# Minibinder variants against the AcrEF/envCD operon repressor

The target was the AcrEF/envCD operon repressor.

Target sequence: MRSTAPQDAGEPQDRRERRRNATRERLLAAALELFAAHGYAATTYEHIAERADVGRQTAFNHFRRKEDFVTAWVQQRHERLDQHEAADALGAERPAVESLADELRALAELNEQDYALARELHDGGVLHTAFSLGAATPRAILAAVTRGQRRGEIRRDLDPGTLADMIFDGYVTALSRWLRGEGAFSLTEALLTRLAVLADGFTVDSRGSSPS

Starting binder sequence: PPLSEEIQEALRENFKKAGYTPEEAERFIDKYRDNANAVVHALYEFREEEGEDDGAEFIRWIMAQ

The predicted pose of the binder on its target:
């Protein structure tokens, strides 16, 4: 019988880290609330710090510019996928492509829920900047690709990072078209169609054909 | 972010498979209930270090830390 739970994380460095993370979360939440209520352009950095009840210097230690909140928002949304992928990895085995589809569906749902804010940030160009400068391909997408390669479901002759980037690039482009089109088509359907086309190129044939 | 119900159930199952009691699983889940990122980060670290993705082996690995 193994011993009990992992070590207590109450050391001073761990407590400081938790406080720092909590402050960052308060600042981000304040920014998103103000962006949604008043718009991105009308919200100042000072409004955000005041709403979060955080001093200006402390706020600068977390976010130097207003646009950095948008990058963090994009990253937070991508982190929501991590639990979906982790649950698939730890639970009953499912094809990696189904995990990828669920991740894209979750992203579509988030954008539908947050349509007004996503549209606001897209029209101002700050959402595009966040994808270009700050937001990496979600690690959940990379993880699902990598797991598929380990299990023989996804071809192994391609770099998993490159494949994950291709999937993510399709999402970014579809999202941009969807926001520009004012949500006039199904984002979910667009994402899954793109994934299906890519999957024809990266899944291993059930008849045992090798990629290449 | 909080641990999802899906991860909590997967953790319970893998704790059992790894030879731990339900009480040990619940203590782990309770400790990380509001910090899913720590669990997810550990899973990614396990994959990198061990070249492995088995859930019970992950539990044995993280509990040995």
């Amino acid at each position: 019988m193994r011993s009990t739970a992992p070590q207590d994380a109450g050391e001073p460095q761990d407590r400081r880290e938790r406080r720092r993370n909590a402050t960052r979360e308060r600042l981000l939440a304040a920014a998103l609330e103000l962006f949604a209520a008043h718009g991105y352009a009308a919200t100042t950095y000072e409004h955000i710090a005041e709403r979060a009840d955080v001093g200006r210097q402390t706020a600068f230690n977390h976010f130097r510019r207003k646009e950095d909140f948008v990058t963090a928002w994009v990253q937070q949304r991508h982190e929501r996928l991590d639990q979906h992928e982790a649950a698939d990895a730890l639970g009953a085995e499912r094809p990696a492509v189904e995990s990828l589809a669920d991740e894209l569906r979750a992203l579509a749902e988030l954008n539908e829920q947050d349509y007004a804010l996503a549209r606001e940030l897209h029209d101002g160009g700050v959402l595009h900047t966040a994808f270009s400068l700050g937001a990496a391909t979600p690690r959940a997408i990379l993880a699902a690709v990598t797991r598929g390669q380990r299990r023989g479901e996804i071809r192994r002759d391609l770099d998993p990072g490159t494949l994950a980037d291709m999937i993510f690039d399709g999402y970014v482009t579809a999202l941009s078209r969807w926001l520009r089109g004012e949500g006039a088509f199904s984002l979910t359907e667009a994402l899954l169609t793109r994934l299906a086309v890519l999957a024809d190129g990266f899944t291993v044939d059930s008849r045992g054909s090798s990629p290449s | 972010p909080p641990l999802s119900e899906e991860i909590q159930e997967a953790l319970r199952e893998n704790f059992k498979k790894a030879g731990y009691t339900p009480e040990e699983a619940e203590r782990f889940i309770d400790k990380y209930r509001d910090n899913a990122n720590a669990v997810v980060h550990a899973l990614y670290e396990f994959r990198e270090e061990e070249g492995e993705d088995d859930g019970a082996e992950f539990i044995r690995w993280i509990m040995a830390q």

All structures, and all judgments of whether a mutation strengthened, weakened or maintained binding, were computed rather than measured.

## Binder helix 3 and the following loop

In round 1, the predicted affinity of the D54P variant came out far ahead of the starting design. Binder D54, in the loop after helix 3, had made no consistent contact, whereas proline rested against target A89. Binder L11 also met target L90, and binder Y44 traded its contact with target A143 for a hydrogen bond to target D82, although binder S4 lost its side-chain hydrogen bond to target Q83. Proline may have stiffened the loop while offering a nonpolar surface to the alanine. This variant became the template, the design on which further mutations were made and against which they were compared.

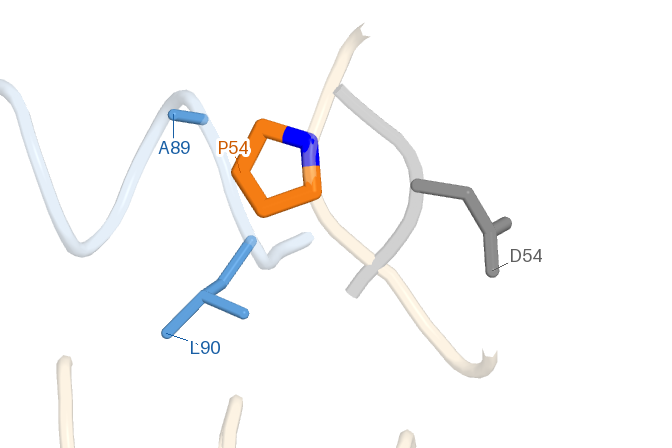
D54P is shown near target A89 and L90, with the old side chain in gray, the new one in orange and target residues in blue. The close-ups each come from a single predicted structure, whose polar contacts are dashed; the discussion ignores those that don't recur across predictions.

With Y44W+P54N in round 2, the modelled association with the target seemed to deteriorate. Tryptophan on helix 3 lay against target D82 and R139 but lacked the tyrosine's hydrogen bond to D82, and asparagine gave up the contact with target A89. A salt bridge formed between binder E48 and target R139, while that between binder D53 and target R150 disappeared. Either mutation could have been responsible, and neither was kept.

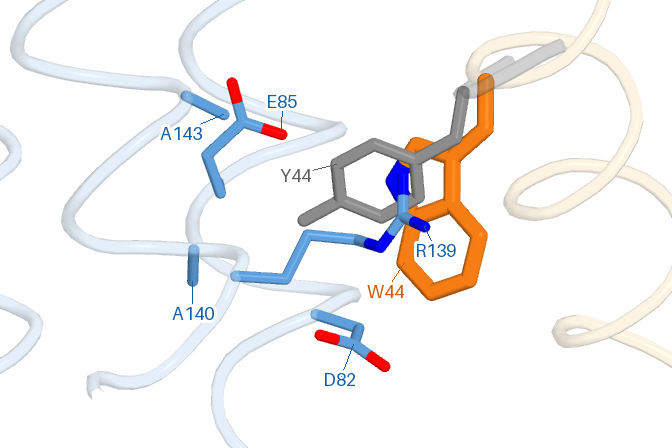
Y44W is shown with target D82, E85, R139, A140 and A143.

The R47E variant of round 3 showed greatly reduced predicted binding. Binder R47 on helix 3 had formed a salt bridge with target E85, despite lying near the like charge of target R147. Glutamate found no stable partner in this model. The neighboring loop also loosened, with binder D53 losing target R147 and R150 and binder P54 losing target A89. The template was retained.

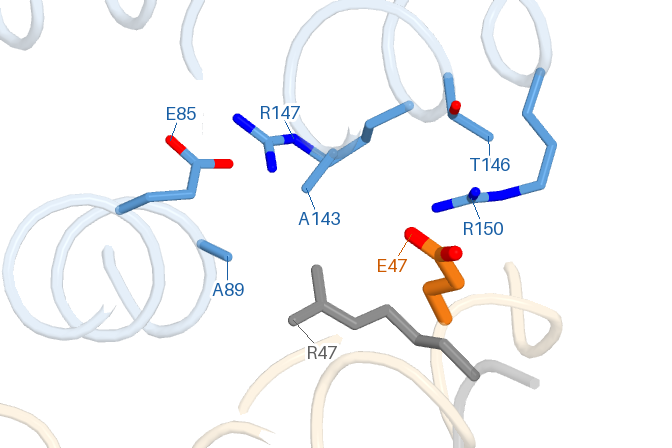
R47E is shown with target E85, R147 and R150 among the surrounding residues.

Round 4 concerned H41D, which was predicted to hurt binding. The histidine on helix 3 had no regular partner, and aspartate gained a salt bridge to target R139. However, the binder shifted, losing the bonds from its Y44 to target D82 and from its R47 to target E85. The new ion pair apparently did not repay the rearrangement, and the mutation was dropped.

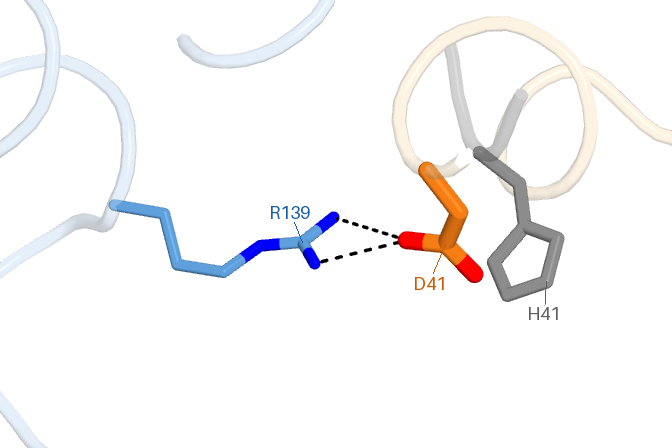
H41D is shown with target R139.

## The binder's N-terminal loop

For L3M in round 5, the computed effect on binding was about neutral. Leucine and methionine both only grazed target Q83, suggesting that this side chain contributed little to the interface. A new contact between binder Y32 and target P6 brought no evident benefit, and the template kept L3.

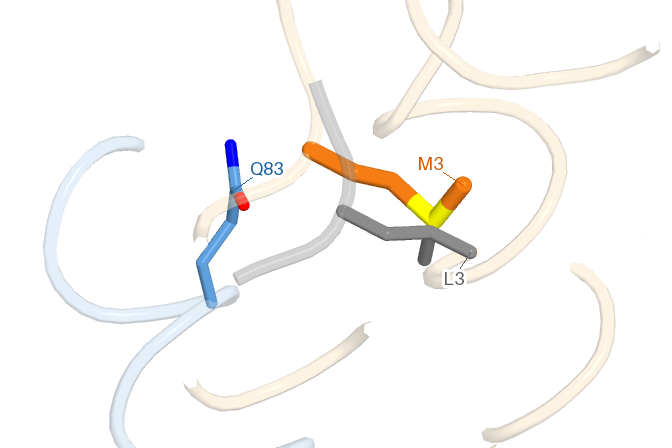
L3M is shown with target Q83.

In round 6, the predicted affinity of the P1M variant came out behind that of the template. Proline had scarcely reached target Q83, whereas the longer methionine lay along target Q76, E79 and R80. The binder nevertheless moved, and its Y44 and R47 lost their bonds to target D82 and E85, respectively. Those losses may have outweighed the added contact, and the variant was set aside.

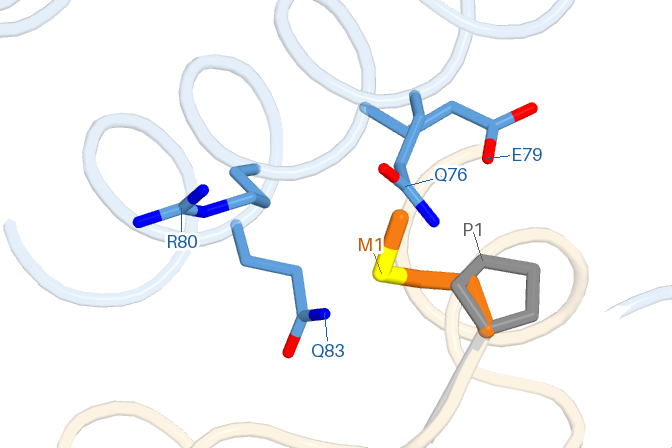
P1M is shown with target Q76, E79, R80 and Q83, with the old binder superimposed on the new pose.

## Binder helices 1 and 3 and their flanking loops

With N14F+A36S in round 7, the modelled association seemed to deteriorate sharply. In the template, binder N14 on helix 1 hydrogen-bonded to the backbone of target L90, and binder A36 on helix 3 sat against target Q83. The variant could not be placed reliably on the target and was discarded. Phenylalanine lacks the amide needed for that hydrogen bond, and serine adds polarity at a close contact, but their effects could not be separated.

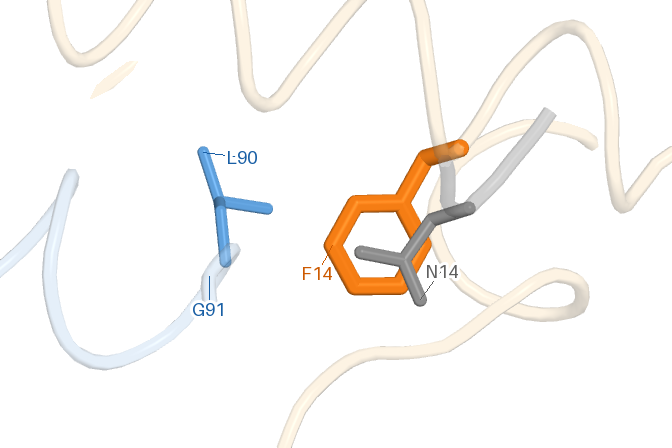
N14F is shown with target L90 and G91.

The I7N variant of round 8 showed much weaker predicted binding. Binder I7 on helix 1 had rested against target Q83 and A87. Asparagine hydrogen-bonded to both, but the binder changed position, separating its R47 from target E85 and its D53 from target R147. The added hydrogen bonds were probably a poor substitute for nonpolar contact, since an amide must give up bound water to form them. The template kept I7.

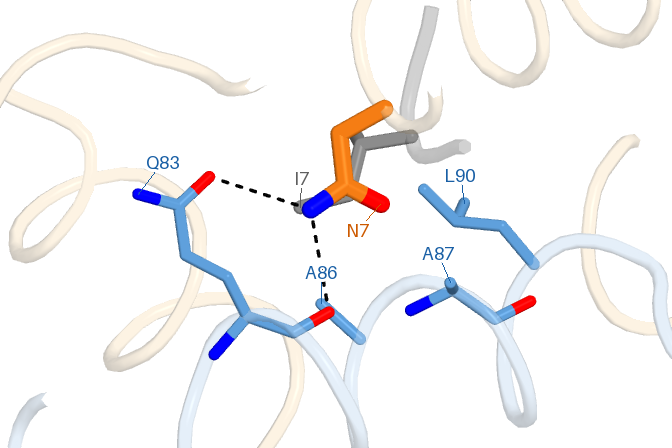
I7N is shown with target Q83, A86, A87 and L90.

Round 9 turned to L11V, which was predicted to hurt binding severely. Leucine on helix 1 had leaned on target L90, which the shorter valine hardly reached. The salt bridge from binder R47 to target E85 and the contact from binder D53 to target R147 were also lost. The position appeared to need reach as well as hydrophobicity, and leucine stayed.

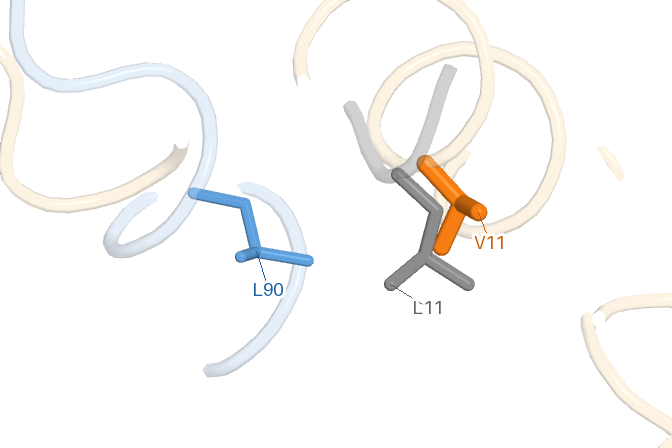
L11V is shown with target L90.

For V40D+G51I in round 10, the computed effect on binding was strongly unfavorable. Binder V40 on helix 3 had contacted target D82, while binder G51 in the following loop only brushed target R150. No dependable binding geometry emerged for the variant, which was dropped. Repulsion between the new aspartate and target D82 was a plausible cause, but replacing a flexible loop glycine could also have contributed.

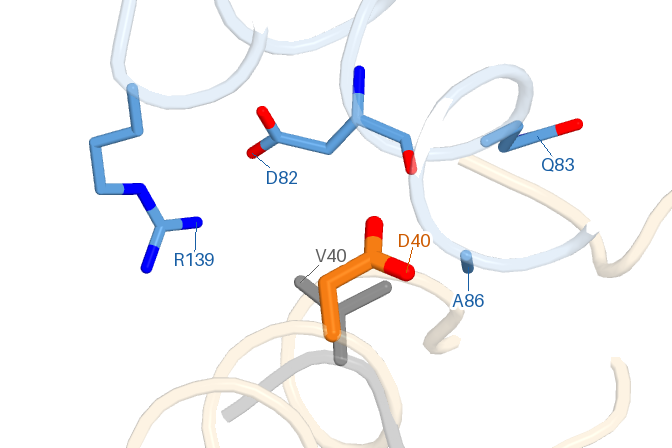
V40D is shown with target D82, Q83, A86 and R139.

In round 11, the predicted affinity of the A36H variant fell far behind that of the template. Alanine had fitted against target Q83, whereas with histidine the binder's placement was too uncertain to assign contacts. The space between helix 3 and the target may have been too narrow for a ring, and alanine was retained.

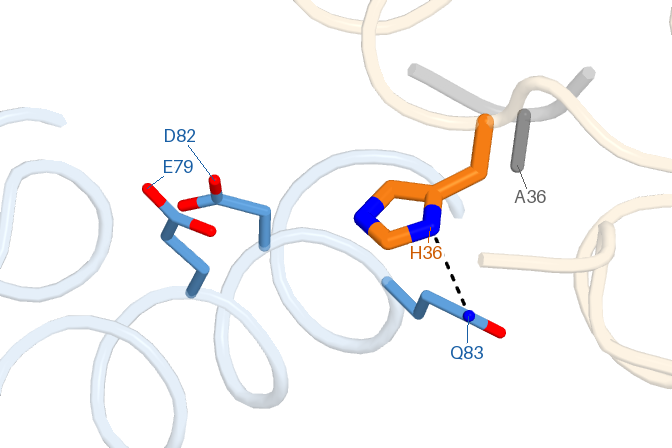
A36H is shown with target E79, D82 and Q83.

With Y44R+F46Y in round 12, the modelled association seemed to weaken. Arginine replaced the tyrosine's hydrogen bond to target D82 with a salt bridge, but also brought a positive charge against target R139. Binder position 46 had no lasting target contact with either side chain. Repulsion may have offset the new bridge, although an indirect effect of F46Y could not be excluded. Neither mutation was carried forward.

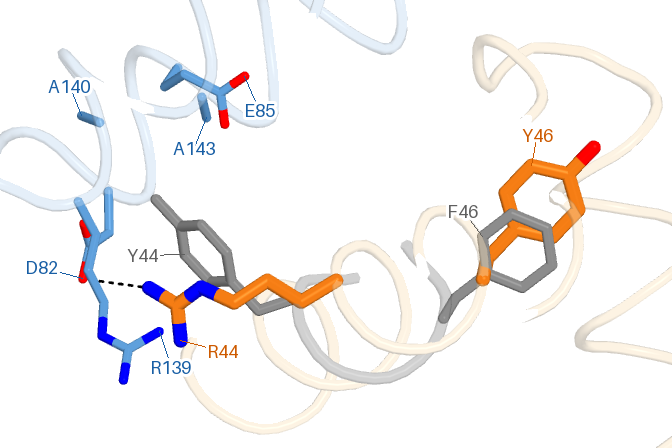
Y44R+F46Y is shown with target D82, E85, R139, A140 and A143.

The I7L+Y44W variant of round 13 showed essentially unchanged predicted binding. Leucine kept the contacts with target Q83 and A87 and added target A86, while binder S4 gained a hydrogen bond to Q83. Tryptophan again touched target D82 and R139 without the tyrosine's hydrogen bond. This comparison could not distinguish two neutral mutations from a gain cancelled by a loss, and the template stood.

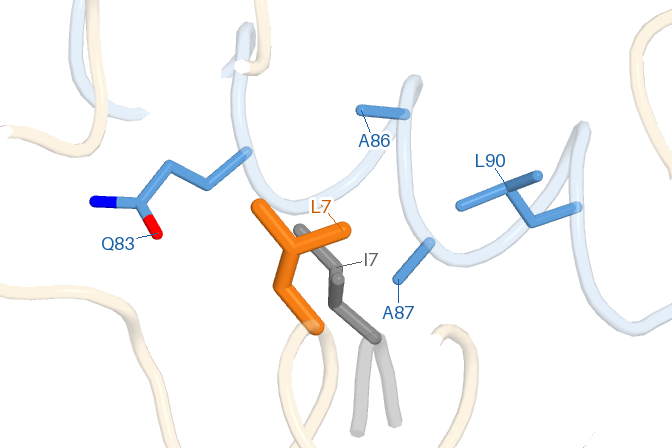
I7L is shown with target Q83, A86, A87 and L90.

Round 14 concerned S4Q+E52D, which was predicted to hurt binding greatly. Glutamine preserved the backbone hydrogen bond from binder position 4 to target Q83 and lay against that residue, while the shorter aspartate lost a marginal contact with target R150. The binder shifted, so that its E6 met target H84, but its R47 left target E85 and its D53 left target R147. The local contacts did not reveal which mutation caused the shift, and both were dropped.

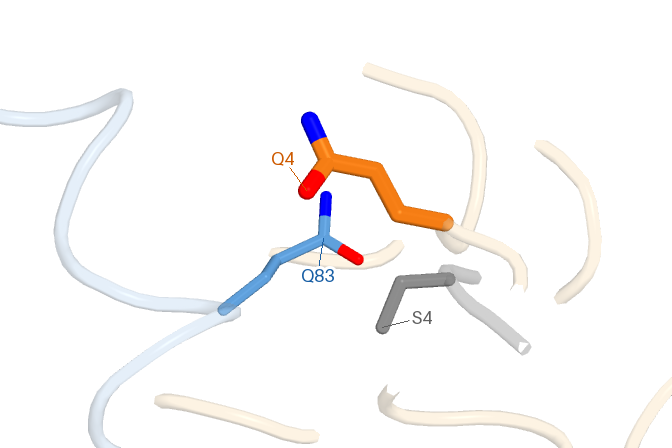
S4Q is shown with target Q83.

For V40Q in round 15, the computed effect on binding was highly unfavorable. Valine had sat against target D82, and the glutamine variant gave no trustworthy arrangement of the complex. Since glutamine is uncharged, charge repulsion was not needed to disrupt this site. A preference for a compact, nonpolar side chain would fit both this result and round 10. The template kept V40.

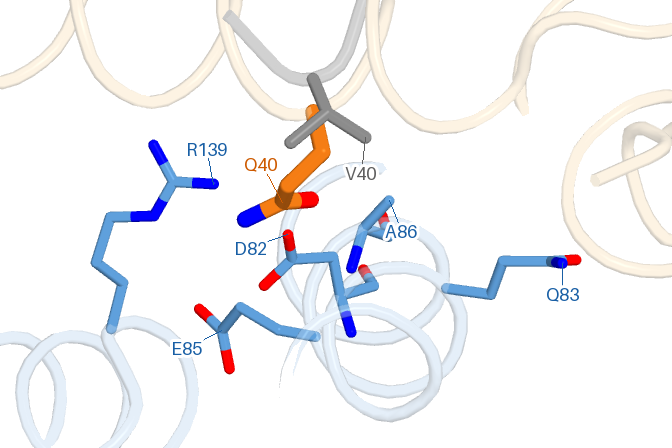
V40Q is shown with target D82, Q83, E85, A86 and R139.

## The binder's N-terminal segment and position 47

In round 16, the predicted affinity of the P1M+R47E variant came out ahead of the template. Methionine again replaced proline's glancing contact with target Q83 by lying along target Q76, E79 and R80. Binder position 47 gave up its salt bridge to target E85, but this time the glutamate paired with target R147 and R150. Binder Y44 moved its hydrogen bond from target D82 to E85 and touched target A143, and binder S4 gained a hydrogen bond to target Q83.

Each mutation alone had lowered predicted binding on the same template, so the benefit belonged to the combination. One interpretation was that methionine favored a placement that suited arginine poorly at position 47 but let glutamate reach the target's basic patch. The double mutant became the template.

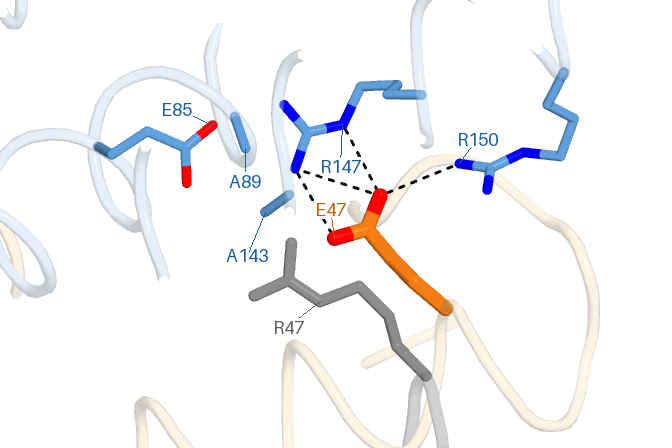
R47E is shown with target E85, A89, A143, R147 and R150.

With I7L in round 17, the modelled association seemed to improve. In this template, binder I7 contacted only target A87, whereas leucine reached target Q83, A86 and A87. Binder N14 also settled against target L90. Leucine branches farther from the backbone than isoleucine and probably fitted this helical surface better. The even result in round 13 could have reflected either the accompanying Y44W or the different template. I7L was carried forward.

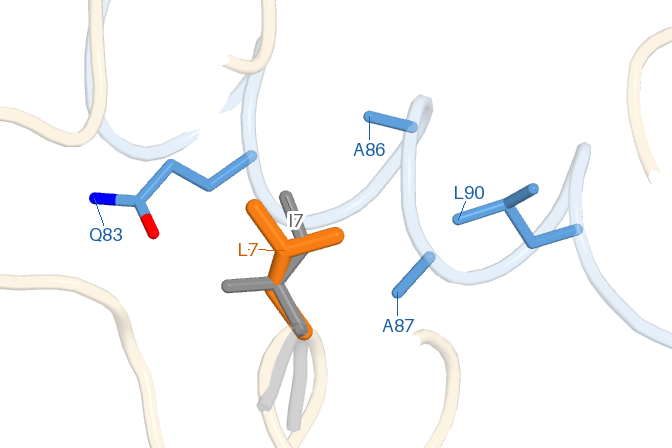
I7L is shown beside target Q83, A86, A87 and L90.

The P2S variant of round 18 showed about the same predicted binding as the template. Proline and serine both hydrogen-bonded to target Q83 through the binder's backbone, which probably explained why the side chain mattered little. The template kept P2.

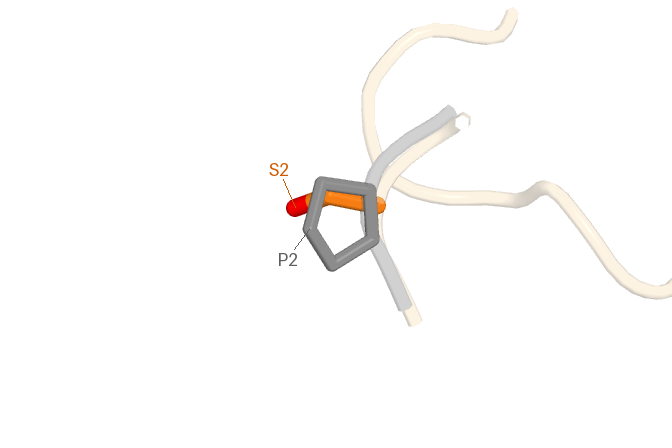
P2S is shown with no target residue near enough to be drawn.

## The whole interface

The best design overall was the round 17 variant, which carried P1M+I7L+R47E+D54P. It was predicted to bind far better than the starting design, and its interface was modelled with confidence.

Final binder sequence: MPLSEELQEALRENFKKAGYTPEEAERFIDKYRDNANAVVHALYEFEEEEGEDPGAEFIRWIMAQ

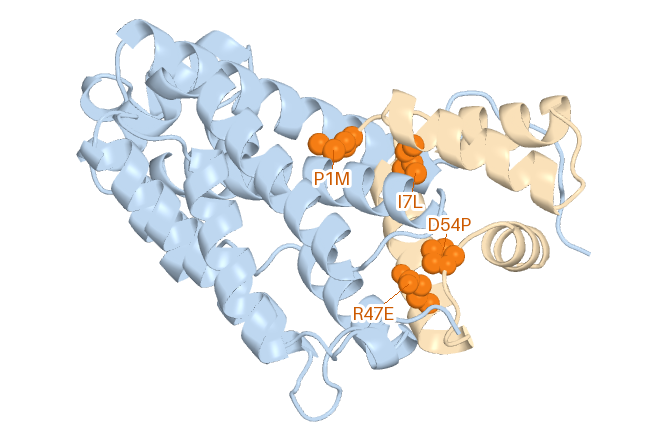
The final complex is shown with the target in pale blue, the binder in pale orange and the side chains that differ from the start as orange spheres.

The predictions favored closely fitting nonpolar side chains along the target helix from D82 to L90. On binder helix 1, this meant leucine at position 7 against target Q83, A86 and A87, and leucine at position 11 reaching target L90. On helix 3, it meant a small alanine at 36 and a compact valine at 40, followed in the loop by proline at 54 against target A89. Binder A10 and L43 also lined this surface but were not varied.

Around that core, the favored design used hydrogen bonds from binder positions 2 and 4 to target Q83, from binder N14 to the backbone of target L90, and from binder Y44 to target E85. Support for serine at 4, asparagine at 14 and tyrosine at 44 was less direct, because they were replaced only in double mutants. The target's basic patch of R147, R150 and R151 was matched by acidic binder residues at 47 and 53, although glutamate at 47 was favored only together with methionine at 1.

The predictions argued against either member of that pair alone, and against asparagine at binder position 7, a shorter side chain at 11, bulk at 36, polar residues at 40 and aspartate at 41. Added hydrogen bonds or salt bridges were not enough in themselves, and the favored variants combined new contacts with an intact nonpolar core and well-matched charges.